# An antibody Fv against a Streptomyces winged-helix protein

A lysine at the end of a helix marked this site on a winged-helix domain-containing protein from Streptomyces. In the starting antibody Fv, the first heavy-chain loop held it by a salt bridge, side-chain packing and a backbone hydrogen bond. All structures and outcomes here were computed, and none was confirmed by experiment.

Target sequence: EPEPEPEPEPEPEVTPGAGGMRLIPDREEGMGVEVLTPDYRRIMEIVAKASGPVMAKDVALALGRENTPAKVEPVRGQLRKLSDRGWLTRTGSGRYLPR

Starting Fv: VH: QVQLVQSGAEVKKPGSSVKVSCKASGGTFSDYGISWVRQAPGQGLEWMGGIIPIFGVPNYAQKFQGRVTITADESTSTAYMELSSLRSEDTAVYYCARKDEEHFGAYAFAIWGQGTMVTVSS VL: DIQMTQSPSTLSASVGDRVTITCRASQSINGDLAWYQQKPGKAPKLLIYKASNLQSGVPSRFSGSGSGTEFTLTISSLQPDDFATYYCQQQFDSPLTFGGGTKVEIK

Co-folded model of the target and the binder:
Amino acid sequence: EPEPEPEPEPEPEVTPGAGGMRLIPDREEGMGVEVLTPDYRRIMEIVAKASGPVMAKDVALALGRENTPAKVEPVRGQLRKLSDRGWLTRTGSGRYLPR
Amino acid sequence: QVQLVQSGAEVKKPGSSVKVSCKASGGTFSDYGISWVRQAPGQGLEWMGGIIPIFGVPNYAQKFQGRVTITADESTSTAYMELSSLRSEDTAVYYCARKDEEHFGAYAFAIWGQGTMVTVSS
Amino acid sequence: DIQMTQSPSTLSASVGDRVTITCRASQSINGDLAWYQQKPGKAPKLLIYKASNLQSGVPSRFSGSGSGTEFTLTISSLQPDDFATYYCQQQFDSPLTFGGGTKVEIK
Repeated sequence: EPEPEPEPEPEPEVTPGAGGMRLIPDREEGMGVEVLTPDYRRIMEIVAKASGPVMAKDVALALGRENTPAKVEPVRGQLRKLSDRGWLTRTGSGRYLPR
Repeated sequence: QVQLVQSGAEVKKPGSSVKVSCKASGGTFSDYGISWVRQAPGQGLEWMGGIIPIFGVPNYAQKFQGRVTITADESTSTAYMELSSLRSEDTAVYYCARKDEEHFGAYAFAIWGQGTMVTVSS
Repeated sequence: DIQMTQSPSTLSASVGDRVTITCRASQSINGDLAWYQQKPGKAPKLLIYKASNLQSGVPSRFSGSGSGTEFTLTISSLQPDDFATYYCQQQFDSPLTFGGGTKVEIK
């Protein structure tokens, strides 16, 4: 089986017109998902519409990816970044929910 | 506003399986997670698991892992819960439930099916 | 699993009383807690989401408070329609566990 597609580009990617800002800014009061790139907005929407906290594999499948480690790991990286920057909370079971 | 309508009551023998349906109408089905909750007579509520229909990946409470299968059919806007190896302790009302569309980031079950009584007796 | 302990299990009260029901989580669930009302033969009805937010169509005599591990549901002036069983549910982590319920009965 061919190698999976590479992970999304690592930081520090920038938002167009953002003057060097990261693709995922640290969340501040009053910021909505509109400040995120379309890919990250879609992830936030998927998490928000679930019936509870979700695992990376759930989000990867929602994005149309196969449920294999190689296809899921880039999404897990995106979820970790969203969590690290205040958009999501990561639970003790490794699930994510909106902060 | 979404409505959830469940299949009718069932009487089952120990060791058999039951499959309960939950049909959604009047709103969005595929994008929203649906959970299954049961309640034995005179007892409290117990979350069994859920699924996001468009992606077909269920999440189960550990207690039911291996006996419960939760699926969804987008073409009919219907979710299913199948419980196998039934015991008398599985006699309960089984509910499907989900969040409403209004409260971003809140998972509370605003919308419930009417419940399906499953009686397991020899 | 996050255990939810509800107290009291049964409460006797009169119309007009202030009623307080407590729910405790075995670990912090931040504010990810819902309260439901259930009457015999009916599905549960959502009252409060995210600990303190009143669901649309629920009378304002219902209120919720708390965060972390300790939460309360308060009915400021009990009405005849409020005699029912009340459940809390945490939605912070899977499985989405319920409290054991509190039955509110006529004194």

Numbering runs sequentially along each chain, without an antibody scheme. Each variant was compared with the parent, the best design up to that point.

## The heavy-chain loops along the target helices

Heavy-chain Tyr32Ser replaced a CDR-H1 ring that rested on that lysine, target Lys49. The variant's predicted affinity came out even with the parent's. Serine only grazed Lys49, suggesting that the ring contributed little.

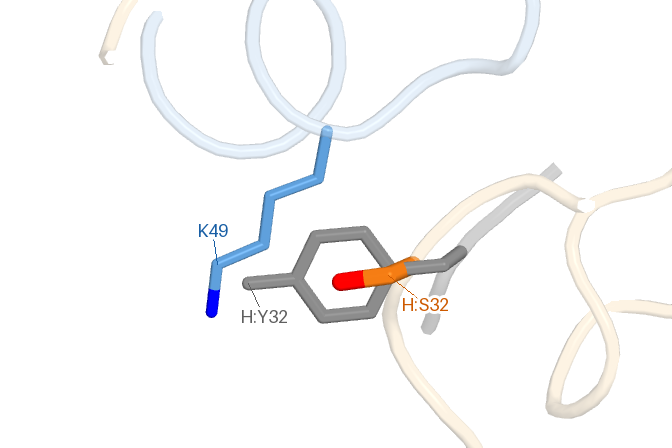
Heavy-chain Tyr32Ser beside target Lys49, with the old side chain gray, the new one orange and the target blue. Only one of the repeated predictions is pictured each time, with dashes for its possible hydrogen bonds; a bond that most other predictions lack is treated as absent in the text.

Heavy-chain Tyr32Thr was paired with Ser35His, at a serine that brushed target Ser51. Here the substitutions sharply lowered predicted binding, and no reliable complex emerged. Since position 32 had tolerated serine, crowding by the histidine was a plausible but untested cause.

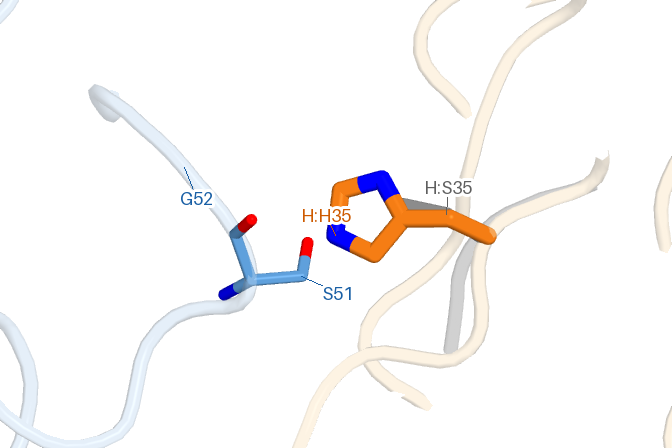
Heavy-chain Ser35His near target Ser51 and Gly52.

Heavy-chain Phe55Arg altered a CDR-H2 residue lying on target Leu61 and Ala62. Carrying it, the binder was predicted to bind better and became the parent. Arginine packed against target Ala62 and Gly64 and hydrogen-bonded to the Glu3 backbone, while heavy-chain Val57 settled onto target Asp58 and Ala62. This helix end apparently suited a long side chain with a polar tip.

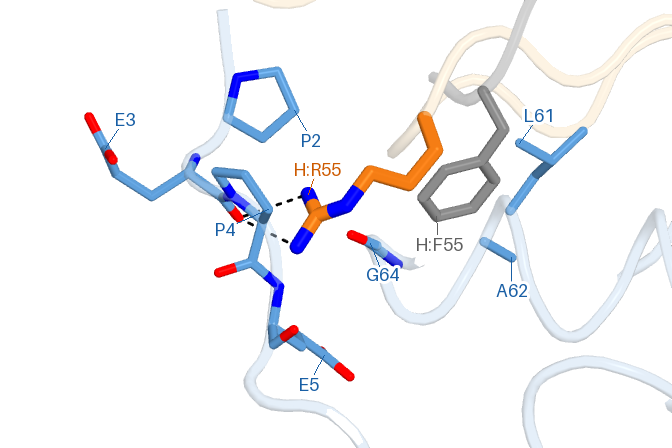
Heavy-chain Phe55Arg with target Glu3, Leu61, Ala62 and Gly64.

## The CDR3 loops and their neighbors

Heavy-chain Phe104Tyr added a hydroxyl to a ring touching target Val33 and Ala48, while light-chain Leu96Val shortened a residue skimming target Ser51, Gly52 and Pro53. The modelled grip loosened greatly. With no dependable structure, neither conservative change could be singled out.

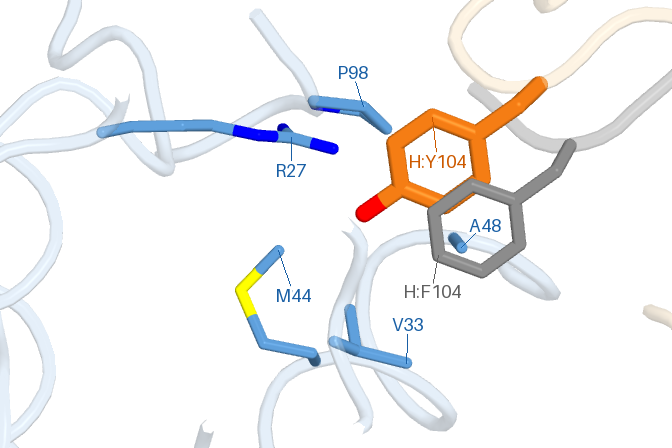
Heavy-chain Phe104Tyr near target Val33, Met44 and Ala48.

Light-chain Gln91Arg changed a CDR-L3 residue in faint contact with target Pro53 and Leu97. It badly hurt predicted binding, leaving the Fv without a settled position. A longer, charged side chain may have fitted poorly beside this nonpolar patch.

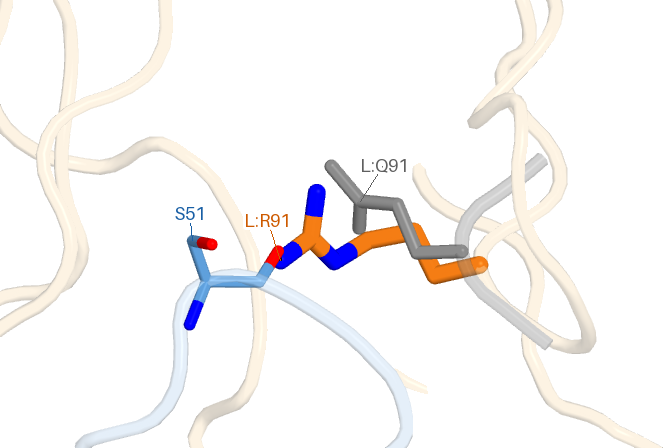
Light-chain Gln91Arg near target Ser51.

Heavy-chain Gly33Ala, at the residue whose backbone bonded to that of target Lys49, came with heavy-chain Lys99Arg, at a lysine just reaching target Ala48 and Ala50. Predicted affinity came out behind the parent's. Yet alanine kept the bond and packed on target Ala50 and Ser51, and arginine bonded to the Ala48 backbone. These contacts did not explain the decline.

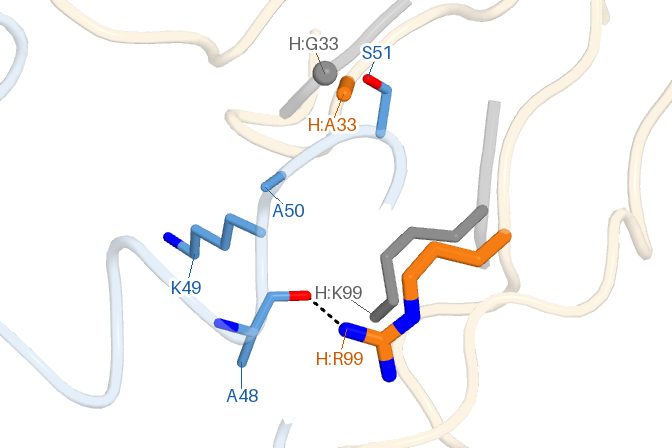
Heavy-chain Gly33Ala and Lys99Arg beside target Ala48 through Ser51.

Heavy-chain Gly105Leu added a side chain where CDR-H3 passed lightly over target Ala48 and Pro98. Here predicted binding held steady, and the parent was retained. Leucine packed on Pro98 and heavy-chain Phe104 reached target Glu45, but heavy-chain Val57 left target Ala62, perhaps offsetting the gains.

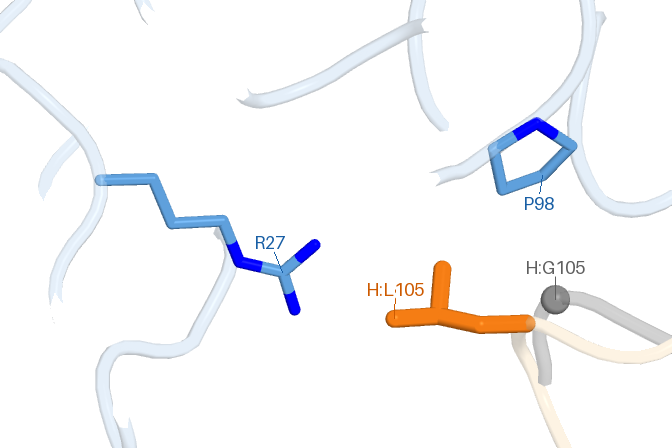
Heavy-chain Gly105Leu with target Arg27 and Pro98.

Heavy-chain Gly105Met, at the same position, accompanied light-chain Asp93Lys, which replaced an aspartate hydrogen-bonded to target Thr91 and Ser93. Carrying both, the binder was expected to bind far worse, and its placement was uncertain. Position 105 had accepted leucine, so the charge reversal near target Arg95 was the likelier cause, though it was never isolated.

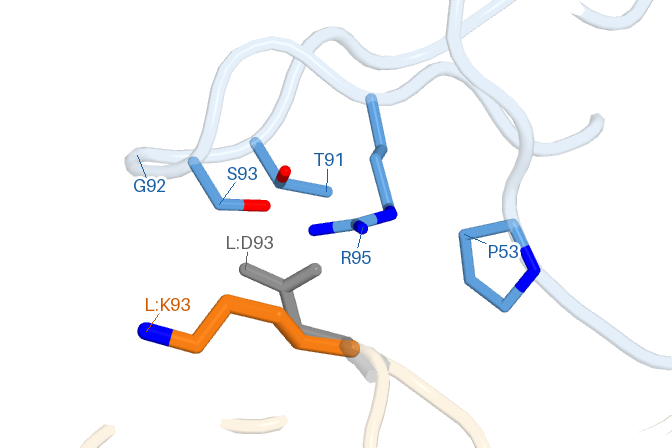
Light-chain Asp93Lys, overlaid on the parent's pose, near target Thr91, Ser93 and Arg95.

## The Lys49–Pro53 segment and the adjoining strands

Heavy-chain Gly33Leu and Ile34His changed the backbone partner of target Lys49 and a neighbor that grazed target Ser51. The predicted grip loosened severely, with no trustworthy complex. Together, the substitutions may have distorted CDR-H1.

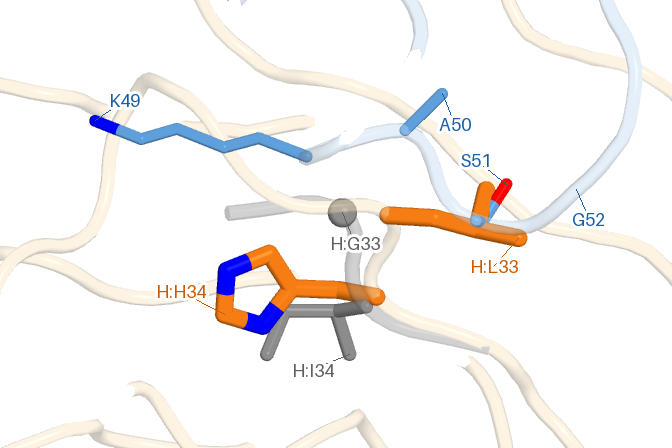
Heavy-chain Gly33Leu and Ile34His, overlaid on the parent's pose, beside target Lys49 through Gly52.

Light-chain Asn30Glu placed a charge at a CDR-L1 position with no stable target contact. It hurt modelled binding greatly. Glutamate only skimmed target Thr89, and heavy-chain Val57 lost its contact with target Ala62, which hardly accounted for so large a drop.

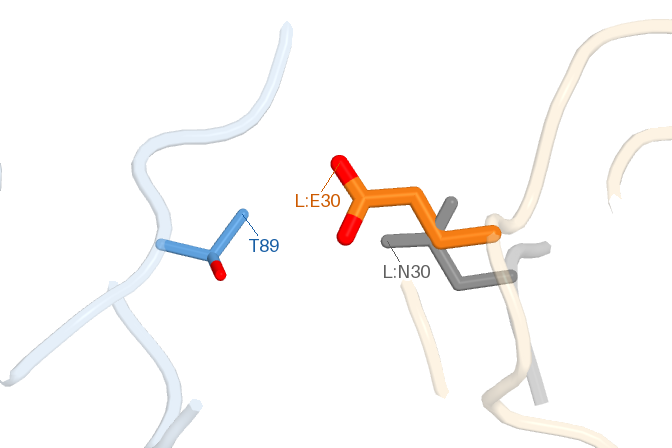
Light-chain Asn30Glu near target Thr89.

Heavy-chain Asp31Ile removed the salt bridge to target Lys49, and heavy-chain Tyr107Phe altered a residue that hydrogen-bonded to the target backbone at Val47 and Gly52. Predicted affinity came out far behind the parent's. Isoleucine still touched Lys49, and phenylalanine still covered target Gly52, Pro53, Leu97 and Pro98, but the backbone bonds were gone. Packing alone apparently could not replace the lost polar interactions.

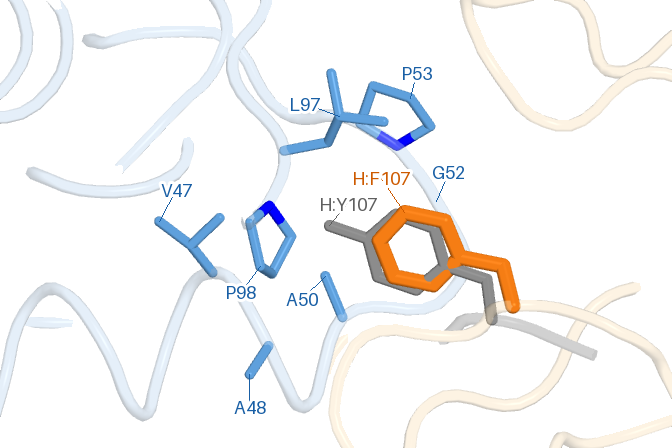
Heavy-chain Tyr107Phe among target Val47, Gly52, Pro53, Leu97 and Pro98.

Heavy-chain Gly33Asp revisited the backbone partner of target Lys49, alongside heavy-chain Ile52Arg, whose isoleucine lay on target Ala50. Here computed binding stayed level, and the parent stood. Aspartate kept the Lys49 bond, packed on Ala50 and bonded to the target backbone at Ser51, as arginine did at Ile46. Other contacts formed too, but heavy-chain Val57 lost target Asp58 and Ala62, possibly cancelling the benefit. Position 33 evidently could hold a side chain in this setting.

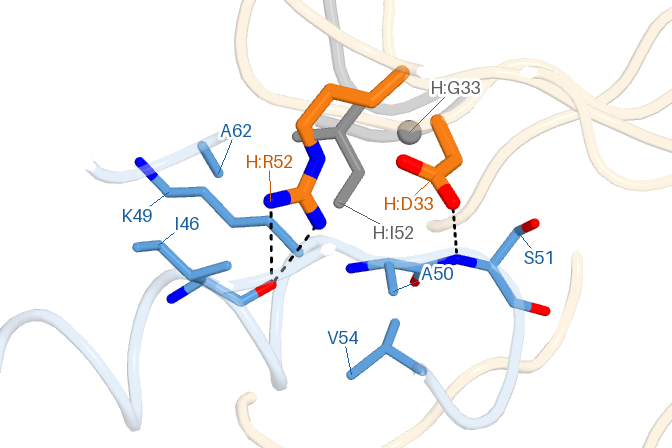
Heavy-chain Gly33Asp and Ile52Arg with target Ile46, Lys49, Ala50 and Ser51.

Light-chain Leu96Gly removed the side chain that skimmed target Ser51, Gly52 and Pro53. Carrying it, the binder was predicted to bind worse than the parent. Glycine made no lasting contact, and heavy-chain Val57 slipped off target Ala62. Leucine probably filled useful space despite its light touch.

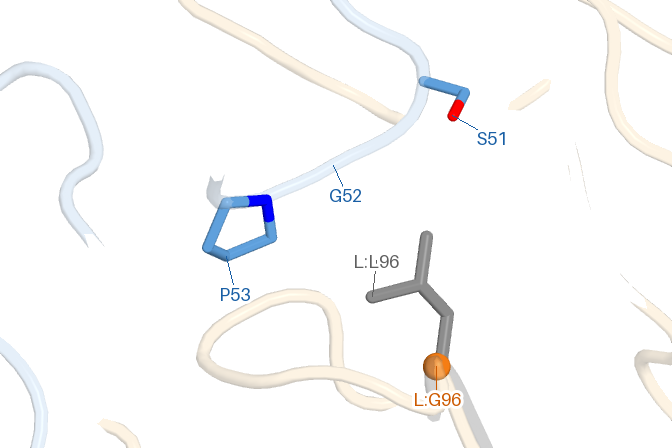
Light-chain Leu96Gly opposite target Ser51, Gly52 and Pro53.

Heavy-chain Ser35Tyr enlarged the serine near target Ser51, while light-chain Phe92Arg replaced a ring lying across target Thr89, Thr91 and Leu97. The expected grip loosened drastically, and no convincing complex formed. Crowding at the first position or lost aromatic packing at the second could have been responsible.

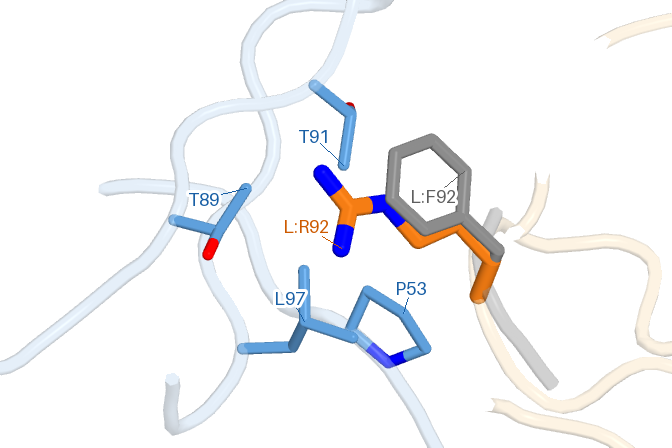
Light-chain Phe92Arg, overlaid on the parent's pose, near target Pro53, Thr89, Thr91 and Leu97.

## The helical and strand flanks

Heavy-chain Asp31Arg reversed the charge paired with target Lys49, and heavy-chain Val57Ile extended a residue resting on target Asp58, Leu61 and Ala62. The pair helped predicted binding and was carried forward. Arginine scarcely met Lys49, while isoleucine kept valine's partners. Heavy-chain Ile51 gained a hydrogen bond to target Ser51, and heavy-chain Pro53 and Ile54 packed on target Lys49 and Ile46, respectively. CDR-H2 seemed better seated, although neither substitution could be credited alone. The salt bridge was dispensable here, pointing to the tyrosine hydroxyl as the likelier cost in the Asp31Ile/Tyr107Phe variant.

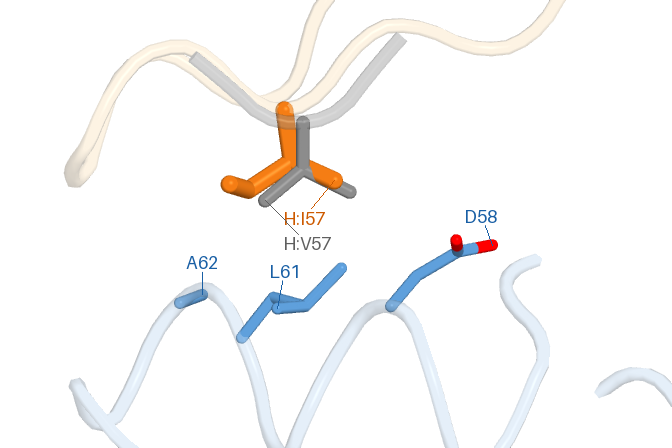
Heavy-chain Val57Ile against target Asp58, Leu61 and Ala62.

Heavy-chain Arg55Leu replaced an arginine that now bonded to the target Ala62 backbone, despite lying near the like charge of target Arg42. With it came light-chain Phe92Trp, enlarging the ring on target Thr89, Thr91 and Leu97. Predicted affinity came out far behind the parent's, without a reliable structure. The missing hydrogen bond, the larger ring or both may have mattered.

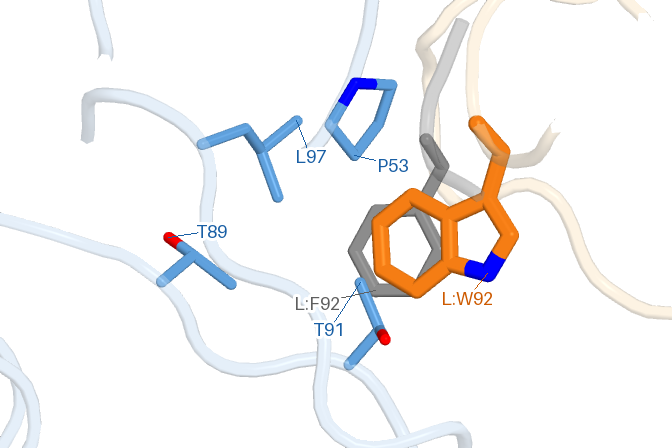
Light-chain Phe92Trp near target Pro53, Thr89, Thr91 and Leu97.

Light-chain Asp32Tyr changed a CDR-L1 residue that only just reached target Leu97. Here predicted binding rose, and the variant became the parent. Tyrosine packed on target Thr89 and Leu97 and hydrogen-bonded to Thr89 and the Pro98 backbone, while light-chain Phe92 gave up its Thr89 contact. A ring with a polar tip probably matched this mixed strand surface better than a short carboxylate.

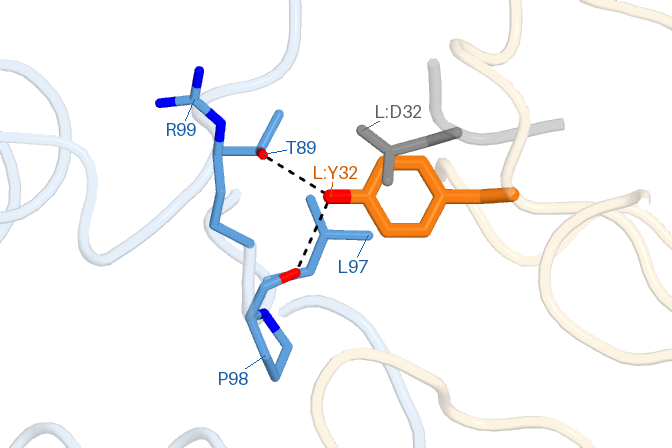
Light-chain Asp32Tyr with target Thr89, Leu97, Pro98 and Arg99.

Heavy-chain Ile57Asn and light-chain Leu96Asn made two nonpolar residues polar, the first lying on target Asp58, Leu61 and Ala62, the second by now on target Pro53. Carrying both, the binder was predicted to bind far worse and found no dependable position. Amides were probably poor substitutes on these largely nonpolar surfaces, though their separate effects were unknown.

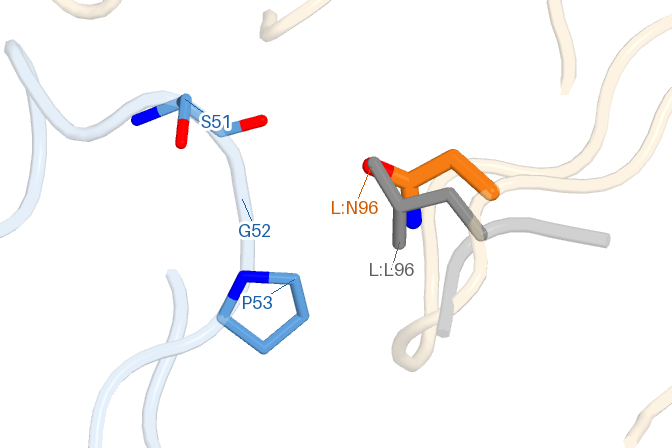
Light-chain Leu96Asn opposite target Ser51, Gly52 and Pro53.

## The whole interface

The best design carried heavy-chain Asp31Arg, Phe55Arg and Val57Ile with light-chain Asp32Tyr. It was predicted to bind far better than the starting Fv, through a confidently modelled interface.

Final Fv: VH: QVQLVQSGAEVKKPGSSVKVSCKASGGTFSRYGISWVRQAPGQGLEWMGGIIPIRGIPNYAQKFQGRVTITADESTSTAYMELSSLRSEDTAVYYCARKDEEHFGAYAFAIWGQGTMVTVSS VL: DIQMTQSPSTLSASVGDRVTITCRASQSINGYLAWYQQKPGKAPKLLIYKASNLQSGVPSRFSGSGSGTEFTLTISSLQPDDFATYYCQQQFDSPLTFGGGTKVEIK

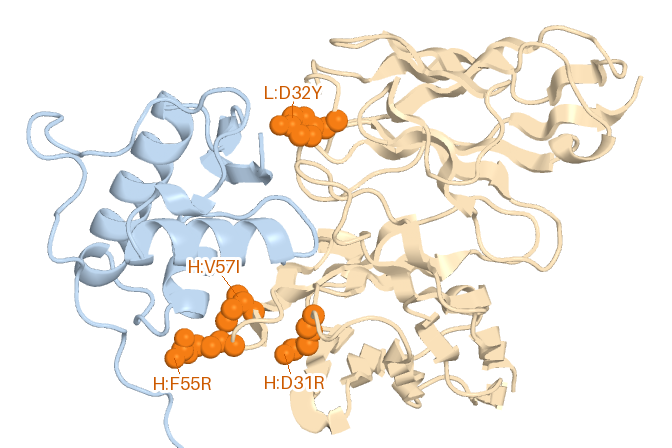
The final complex, with the target pale blue, the binder pale orange and side chains that differ from the start as orange spheres.

The predictions favored a binder that hydrogen-bonded to the target backbone from Val47 to Gly52, using the heavy-chain backbone at Gly33 and Ile51 and the side chains of heavy-chain Lys99 and Tyr107. Target Lys49 needed neither a salt bridge nor a ring at heavy-chain position 32. Along target Asp58 to Gly64, they favored a branched nonpolar residue at heavy-chain 57 and arginine at 55. Over target Pro53 and the strands, the preferred light chain offered tyrosine at 32, phenylalanine at 92, leucine at 96 and aspartate at 93, which finally formed a salt bridge with target Arg95.

The clearest things to avoid, each tested alone, were light-chain Gln91Arg, Asn30Glu and Leu96Gly. Paired substitutions cautioned less directly against bulk at heavy-chain 35, loss of the heavy-chain Tyr107 hydroxyl, positive charge at light-chain 93 and polar replacements for nonpolar contacts. Added contacts alone did not ensure better predicted binding.